Side-chain changes in a nanobody designed against an S1 motif protein

The target is an S1 motif domain-containing protein from Odoribacter, possibly a single domain of it.

Target sequence: MKGFEICINDAAPIVAMTDSLVTLIISVGYADGDDMHIGGMDSKSNHLIWMNKKMSLGDKIKVRVREIDIASPLHMRYPSDREEMKKEYYKLKKKLEEEGKL

Starting nanobody, numbered sequentially like the target: DVQLQESGGGSVQAGGSLTLSCTASGLVSRILSSGWYRQAPGKERELIATIVLGDITKYKDSVQGRFIITRDNTGDNTKSTVTLQMNRLKPEDTAVYYCNTWDYKRYTHTWGQGTRVTVSS

A model of the two together, with the target as the first chain:
């Protein structure tokens, strides 16, 4: 599948690929400081993160779009909001059971 | 932090249209994706539409071709508005609709309070 191969300052490449969307965000001048974000979303609407990096003056980034078979390991995979809402429902239910109200 | 204000719900007859709005304020520059969820009585909340980076969209099959999600990114870096245009509404679209945003730096979701949509046959 298509994805990004990303090299920062001649370091080993990060290879980002998913079955839906890969995103690269590079920003300068924001109040939160300068950033690079390598992430994406899969077909189940999970948020995927390979890297969040603070950018410094002089940083060099090389990006290639290519066919990728195997992505680099994720830093984080965060479930969709539906799954998070289920967790919140069961958390409240458990709290009420522990208090003897159910 | 981001705060959300939803509007545009109400009652409509089958075949009609409604437009929902969700205005985000606060740290809106970190919103990577926004979405609309709905919850019908006695059912689980479901994700029905997502917009990423303001123009990349995904829909649940049950709303594909009838609902259109858009995000207005013009002019104002303190507010962001996400819109759901709902066309050819059916009674099974009756639900409370929630907007949601994802902050890609904090790994957090923010939820609206919900707006009711009622579609009568």
């Amino acid at each position: 599948m298509k994805g990004f191969e990303i090299c920062i300052n001649d370091a080993a490449p990060i290879v980002a690929m998913t079955d839906s969307l890969v995103t690269l965000i590079i920003s300068v001048g924001y109040a939160d400081g300068d950033d690079m974000h390598i992430g994406g979303m899969d077909s189940k609407s999970n948020h995927l993160i390979w890297m969040n990096k603070k950018m410094s003056l002089g940083d060099k980034i090389k990006v290639r779009v290519r066919e990728i078979d195997i992505a680099s390991p994720l830093h984080m995979r965060y479930p969709s909001d539906r799954e998070e809402m289920k967790k919140e429902y069961y958390k409240l239910k458990k709290k009420l059971e522990e208090e003897g109200k159910l | 932090d981001v705060q959300l204000q939803e509007s545009g719900g109400g009652s409509v007859q089958a075949g009609g249209s409604l437009t929902l709005s969700c205005t985000a304020s606060g740290l809106v520059s970190r919103i990577l994706s926004s979405g609309w969820y709905r919850q019908a009585p006695g059912k689980e909340r479901e994700l029905i539409a997502t917009i990423v980076l303001g123009d990349i969209t995904k829909y649940k099959d049950s709303v594909q071709g009838r609902f259109i999600i858009t995000r207005d990114n013009t002019g104002d870096n303190t507010k962001s508005t996400v819109t759901l245009q709902m066309n050819r509404l059916k009674p099974e679209d009756t639900a409370v609709y929630y907007c949601n945003t994802w902050d890609y730096k904090r790994y957090t979701h923010t939820w609206g309070q919900g707006t009711r949509v009622t579609v009568s046959s």

Nothing here rests on measurement; every structure and every effect on binding is predicted.

The first step changes two CDR3 residues of the starting design, the initial incumbent: Trp102 to His and Tyr104 to Trp. Trp102 lies against the target's His47 and Tyr78 and hydrogen-bonds to His47, while Tyr104 rests on the target's Ile25 and His37. For this variant the predicted affinity declines, and the incumbent stays. No reliable binding arrangement emerges. Histidine may cover too little surface at 102, or tryptophan may crowd 104.

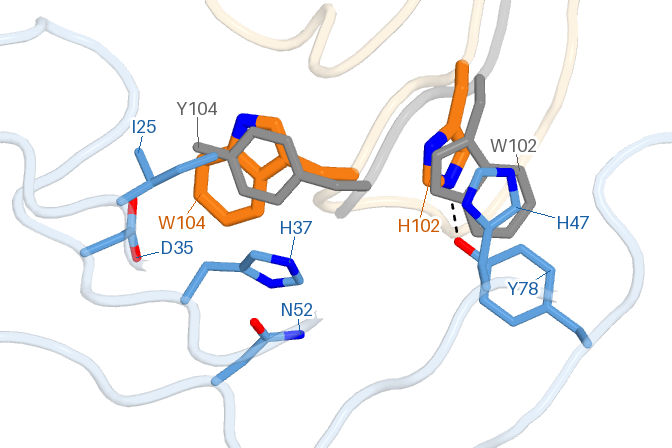
Trp102 to His and Tyr104 to Trp near the target's Ile25, His37, His47 and Tyr78, with old side chains gray, new ones orange and target residues blue. In every panel, a dashed line is a polar contact in that particular model; only those that persist from model to model count as bonds in the text.

The next step pairs Leu32 to Tyr in CDR1 with Tyr107 to Phe in CDR3. Leu32 only grazes the target's Ile25 and His37; Tyr107 contacts its Ile49 and Met76 and hydrogen-bonds to its Asn52. There is reason to expect stronger binding, and both changes enter the incumbent. Tyr32 hydrogen-bonds to the target's Thr23 and lies against Gly40, Met41 and His47, while the binder's Ser33 gains a hydrogen bond to His47. Phe107 keeps the nonpolar contacts without the hydrogen bond. Filling underused space at 32 is a plausible benefit, though this step cannot apportion the credit.

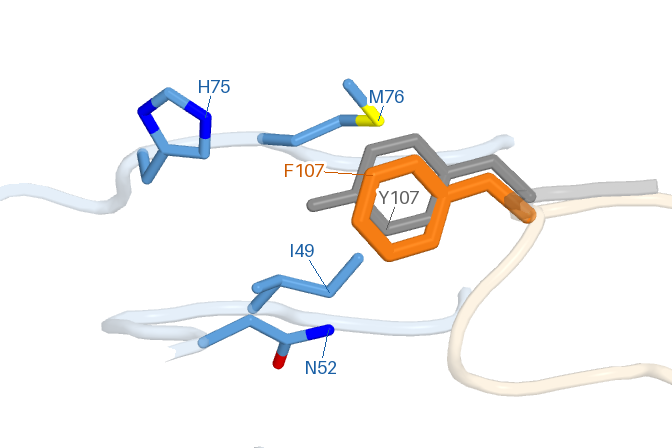
Tyr107 to Phe beside the target's Ile49, Asn52 and Met76.

Lys105 to Arg alters a CDR3 residue that in this incumbent skims the target's Gly33, Asp34, Asp35 and Asn52. The change is predicted to leave the interaction essentially alone and is not kept. Arginine forms a salt bridge with Asp35, but the cost of removing water from the charges may offset their attraction.

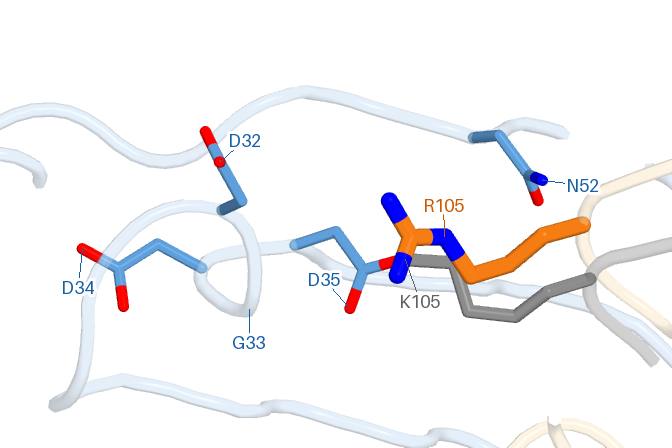
Lys105 to Arg near the target's Asp34, Asp35 and Asn52.

Tyr32 to Arg comes next, together with Tyr104 to Pro. Tyr32 holds the target's Thr23 and nearby strand residues; Tyr104 contacts Ile25 and His37, and its backbone hydrogen-bonds to the target's Asn52. As modelled, the binder greatly underperforms the incumbent, which stays. The complex has no dependable geometry. Two aromatic rings disappear at once, and proline restricts the backbone, so either change could be responsible.

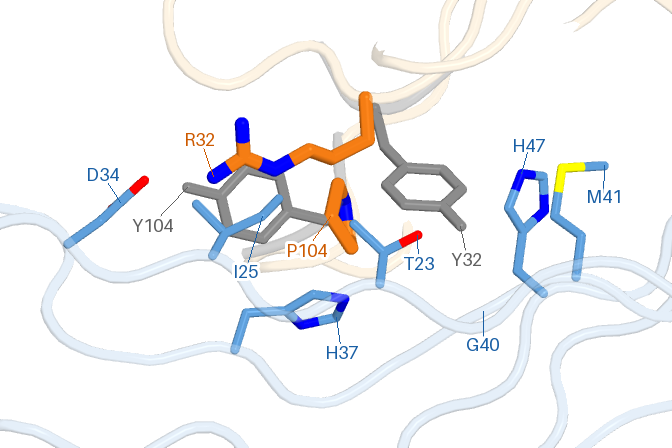
Tyr32 to Arg and Tyr104 to Pro, laid onto the earlier design's pose, near the target's Thr23, Ile25, His37 and His47.

Tyr104 to Gly, made alone, removes the side chain that meets the target's Ile25 and His37. This presumably makes the binder far inferior to the incumbent, and the change is dropped. No credible placement is found. Glycine probably leaves that surface uncovered and may also loosen CDR3.

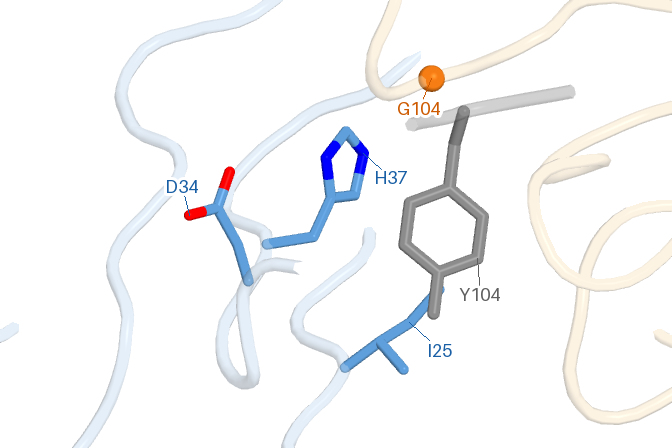
Tyr104 to Gly beside the target's Ile25 and His37.

Another step combines Tyr32 to Asn with Leu53 to Thr. Tyr32 spans the target's Thr23, Gly40, Met41 and His47, and Leu53 in CDR2 touches its Ile25. The computed affinity declines, so neither change is kept. Both new residues contact Ile25, but the Thr23 hydrogen bond is gone, as is the bond from the binder's Ser33 to His47. Asparagine seems too short to replace tyrosine, although Thr53 may share the blame.

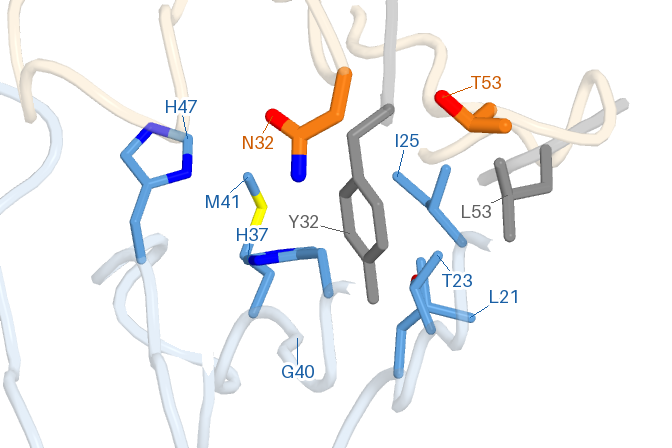
Tyr32 to Asn and Leu53 to Thr near the target's Thr23, Ile25, Met41 and His47.

Lys105 to Asn takes the charge off a residue in light contact with the target's Asp34, Asp35 and Asn52. Binding is expected to be neither stronger nor weaker, and lysine stays. Asparagine just brushes Asp35 and Asn52. Elsewhere the binder's Arg30 pairs with Asp35, and its Tyr37 and His109 hydrogen-bond to the target backbone at Ser80 and Pro79, respectively. The charge at 105 appears dispensable here, perhaps because other contacts compensate.

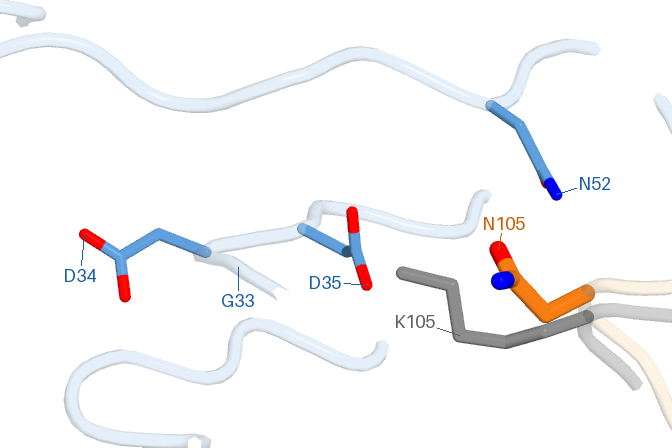
Lys105 to Asn near the target's Asp35 and Asn52.

Ser33 to His replaces the CDR1 residue that hydrogen-bonds to the target's His47. The thing to know is that this greatly weakens the predicted interaction, and it is discarded. The binder cannot be placed with confidence. A ring probably does not fit where the small hydroxyl sits, since the binder's Tyr32 and Trp102 also gather around His47.

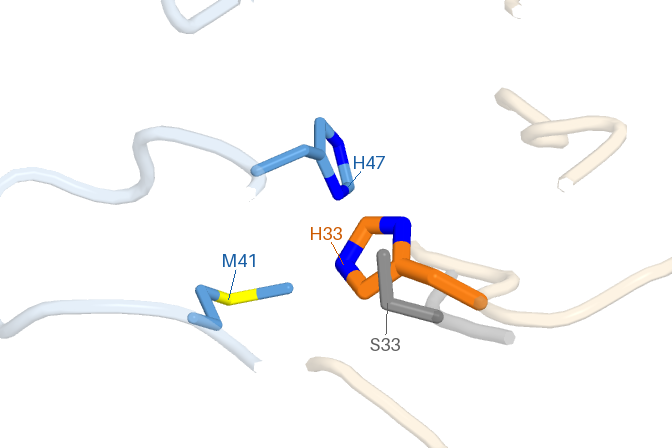
Ser33 to His beside the target's Met41 and His47.

Ile56 to Phe alters a CDR2 residue resting on the target's Leu21. In the prediction the binder outperforms the incumbent and replaces it. Phe56 contacts the target's Ser20 as well as Leu21, and the binder's Val52 now reaches Met41. The broader ring likely buries more of this largely nonpolar patch.

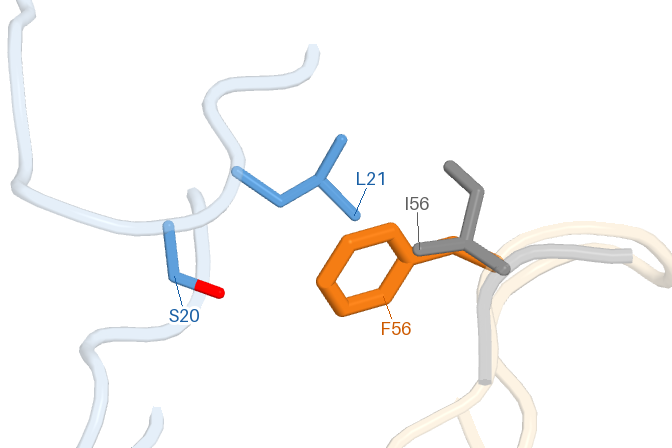
Ile56 to Phe beside the target's Ser20 and Leu21.

Tyr32 to Phe removes only a hydroxyl from a residue that now touches the target's Ile25, Gly40 and His47 and hydrogen-bonds to Thr23. For binding, this presumably leaves the design far inferior to the incumbent, so tyrosine stays. The ring still meets Thr23, Gly40 and His47, but the hydrogen bond is lost, the binder shifts, and its Leu53 loses touch with Thr23. The hydroxyl appears to fix the binder's alignment in a way that the ring alone cannot.

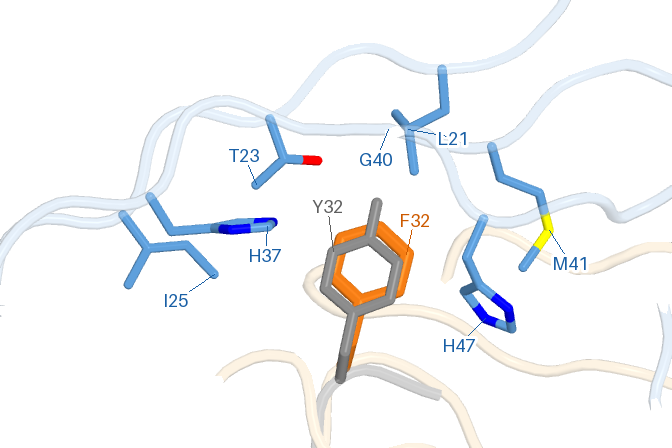
Tyr32 to Phe among the target's Thr23, Ile25, Gly40 and His47.

Val52 to Ile in CDR2 is tried with His109 to Met in CDR3. Val52 lies against the target's Leu21 and Met41, while His109 scarcely reaches its His47. The predicted affinity holds steady, and the incumbent remains. Ile52 has the same partners as valine, and Met109 touches the target's Ser80. Neither seems to add much, though opposing effects could cancel.

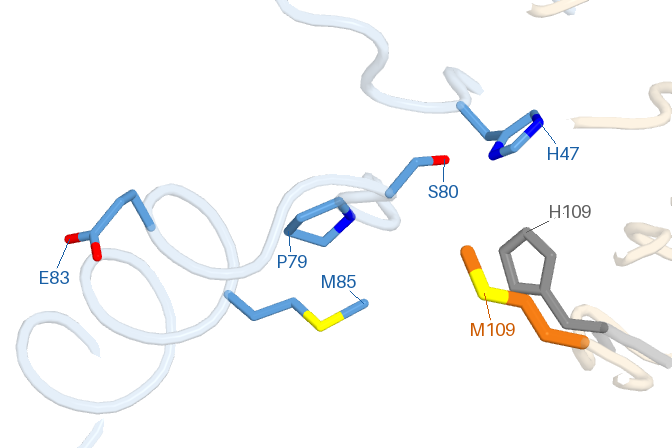
His109 to Met near the target's His47 and Ser80.

Phe107 to Tyr restores the starting residue at a position now contacting the target's Ile49, Asn52 and Tyr78. There is reason to expect binding neither stronger nor weaker, and phenylalanine is retained. Tyr107 regains the Asn52 hydrogen bond and lies against Ile49, Met76 and Tyr78, while the binder's Lys58 bonds to the target's Ser45. This hydroxyl looks optional, which suggests that Tyr32 supplied the gain in the earlier paired step.

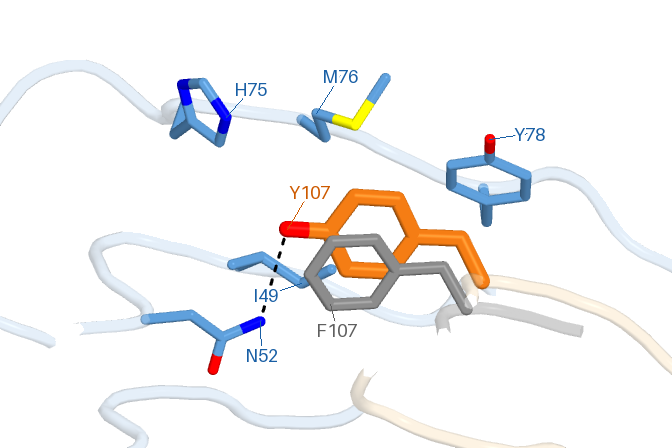
Phe107 to Tyr among the target's Ile49, Asn52, Met76 and Tyr78.

Tyr32 to Arg, this time alone, replaces the ring that meets the target's Thr23, Ile25, Gly40 and His47. The change is predicted to weaken the interaction and is not kept. Arginine hydrogen-bonds to the target's His37 and His47 and to the backbone of Gly40 and Leu48, and the binder's Lys105 bonds to the backbone of the target's Asp32. Yet the Thr23 bond and the link from the binder's Ser33 to His47 both vanish. New bonds from a flexible, charged side chain apparently do not repay those losses.

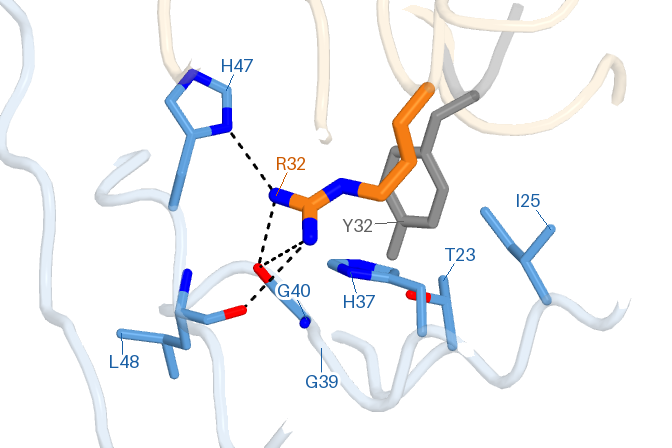
Tyr32 to Arg among the target's Thr23, His37, Gly40, His47 and Leu48.

His109 to Asp puts a negative charge at the position that only skirts the target's His47. As computed, the binder outperforms the incumbent and takes its place. Asp109 lies against the target's Tyr78 and hydrogen-bonds to it. In the framework, the binder's Glu44 gains a salt bridge to the target's Lys86, and its Leu47 meets Asp81. A carboxylate is a good acceptor for a tyrosine hydroxyl, which may explain why aspartate helps where methionine showed no benefit; the framework contacts may also contribute.

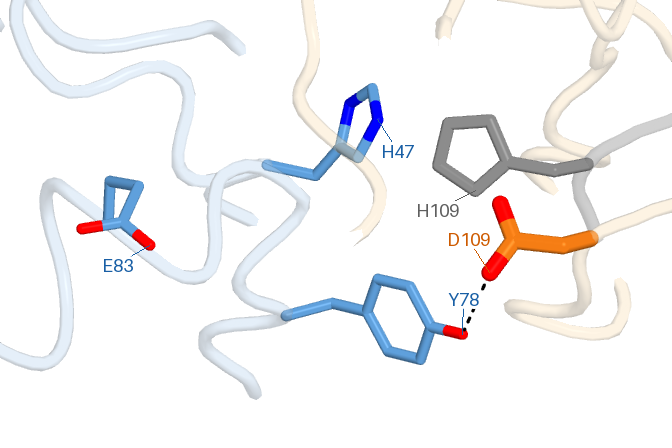
His109 to Asp near the target's His47 and Tyr78.

Trp102 to Thr is combined with Lys105 to Tyr. Trp102 covers the target's His47, Ile49 and Tyr78, and Lys105 now forms salt bridges with its Asp32 and Asp35. The pair presumably makes the binder far inferior to the incumbent and is dropped. No trustworthy complex results. Loss of the large tryptophan ring is the likelier cause, since 105 has tolerated other residues, but tyrosine there may also interfere.

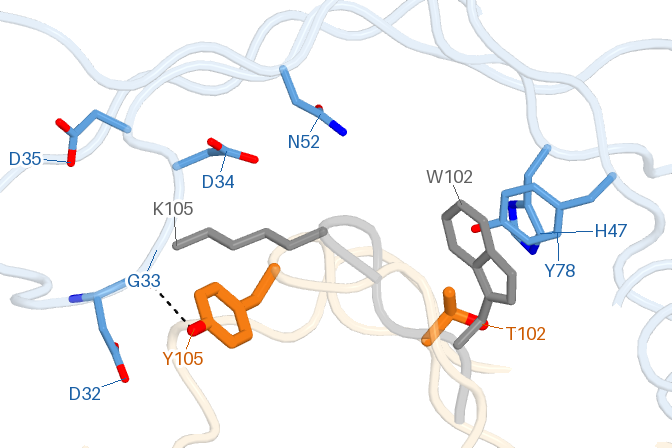
Trp102 to Thr and Lys105 to Tyr near the target's Asp32, Asp35, His47 and Tyr78.

Lys105 to Arg returns, now with the lysine engaging the target's Asp32 and Asp35. The modelled affinity holds steady, and lysine stays. Arginine keeps those salt bridges and the hydrogen bond to the Asp32 backbone, so the two bases seem interchangeable. A new salt bridge from the binder's Lys60 to the target's Asp81 brings no evident gain.

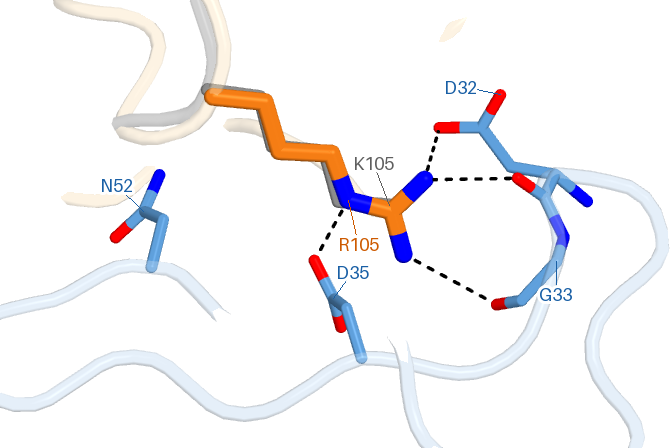
Lys105 to Arg beside the target's Asp32 and Asp35.

Tyr104 to Lys exchanges the ring on the target's Ile25 and His37 for a long, charged chain. Binding is expected to be about as strong as before, and the incumbent stands. Lysine keeps those contacts and the backbone hydrogen bond to the target's Asn52; the binder's Tyr32 gains contact with His37, while Lys105 no longer lies against Asp35. Lysine's hydrocarbon stem probably supplies the coverage that glycine lacks.

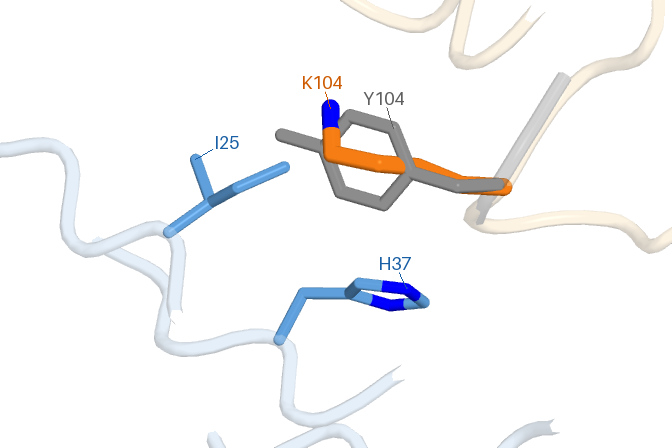
Tyr104 to Lys beside the target's Ile25 and His37.

The best design overall carries Leu32 to Tyr, Ile56 to Phe, Tyr107 to Phe and His109 to Asp. It is predicted to bind far better than the start, with moderate confidence in the modelled interface.

Final nanobody: DVQLQESGGGSVQAGGSLTLSCTASGLVSRIYSSGWYRQAPGKERELIATIVLGDFTKYKDSVQGRFIITRDNTGDNTKSTVTLQMNRLKPEDTAVYYCNTWDYKRFTDTWGQGTRVTVSS

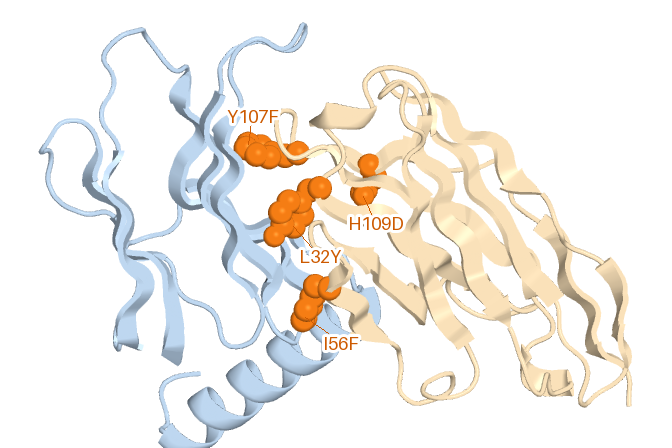
The whole final complex, with the target pale blue, the binder pale orange and the side chains that differ from the start as orange spheres.

The predictions favor a binder that covers the target's strands and places a few polar groups precisely. At binder position 32 they favor tyrosine, its ring against the target's Ile25, Gly40 and His47 and its hydroxyl bonded to Thr23, with a small serine at 33 bonding to His47. They favor phenylalanine at 56 over the target's Leu21 and aspartate at 109 beside its Tyr78. Tryptophan at 102, over the target's His47, Ile49 and Tyr78, looks worth keeping, although it is only ever changed in pairs.

Other binder positions allow more freedom. Position 104 needs a side chain that reaches the target's Ile25 and His37, and tyrosine or lysine serves. Either phenylalanine or tyrosine suits 107, near the target's Ile49 and Met76. Lysine or arginine at 105 complements the target's Asp32 and Asp35, though that charge has not proved essential. The predictions warn most clearly against phenylalanine or arginine at 32, histidine at 33 and glycine at 104, and against assuming that an added hydrogen bond or salt bridge must tighten binding.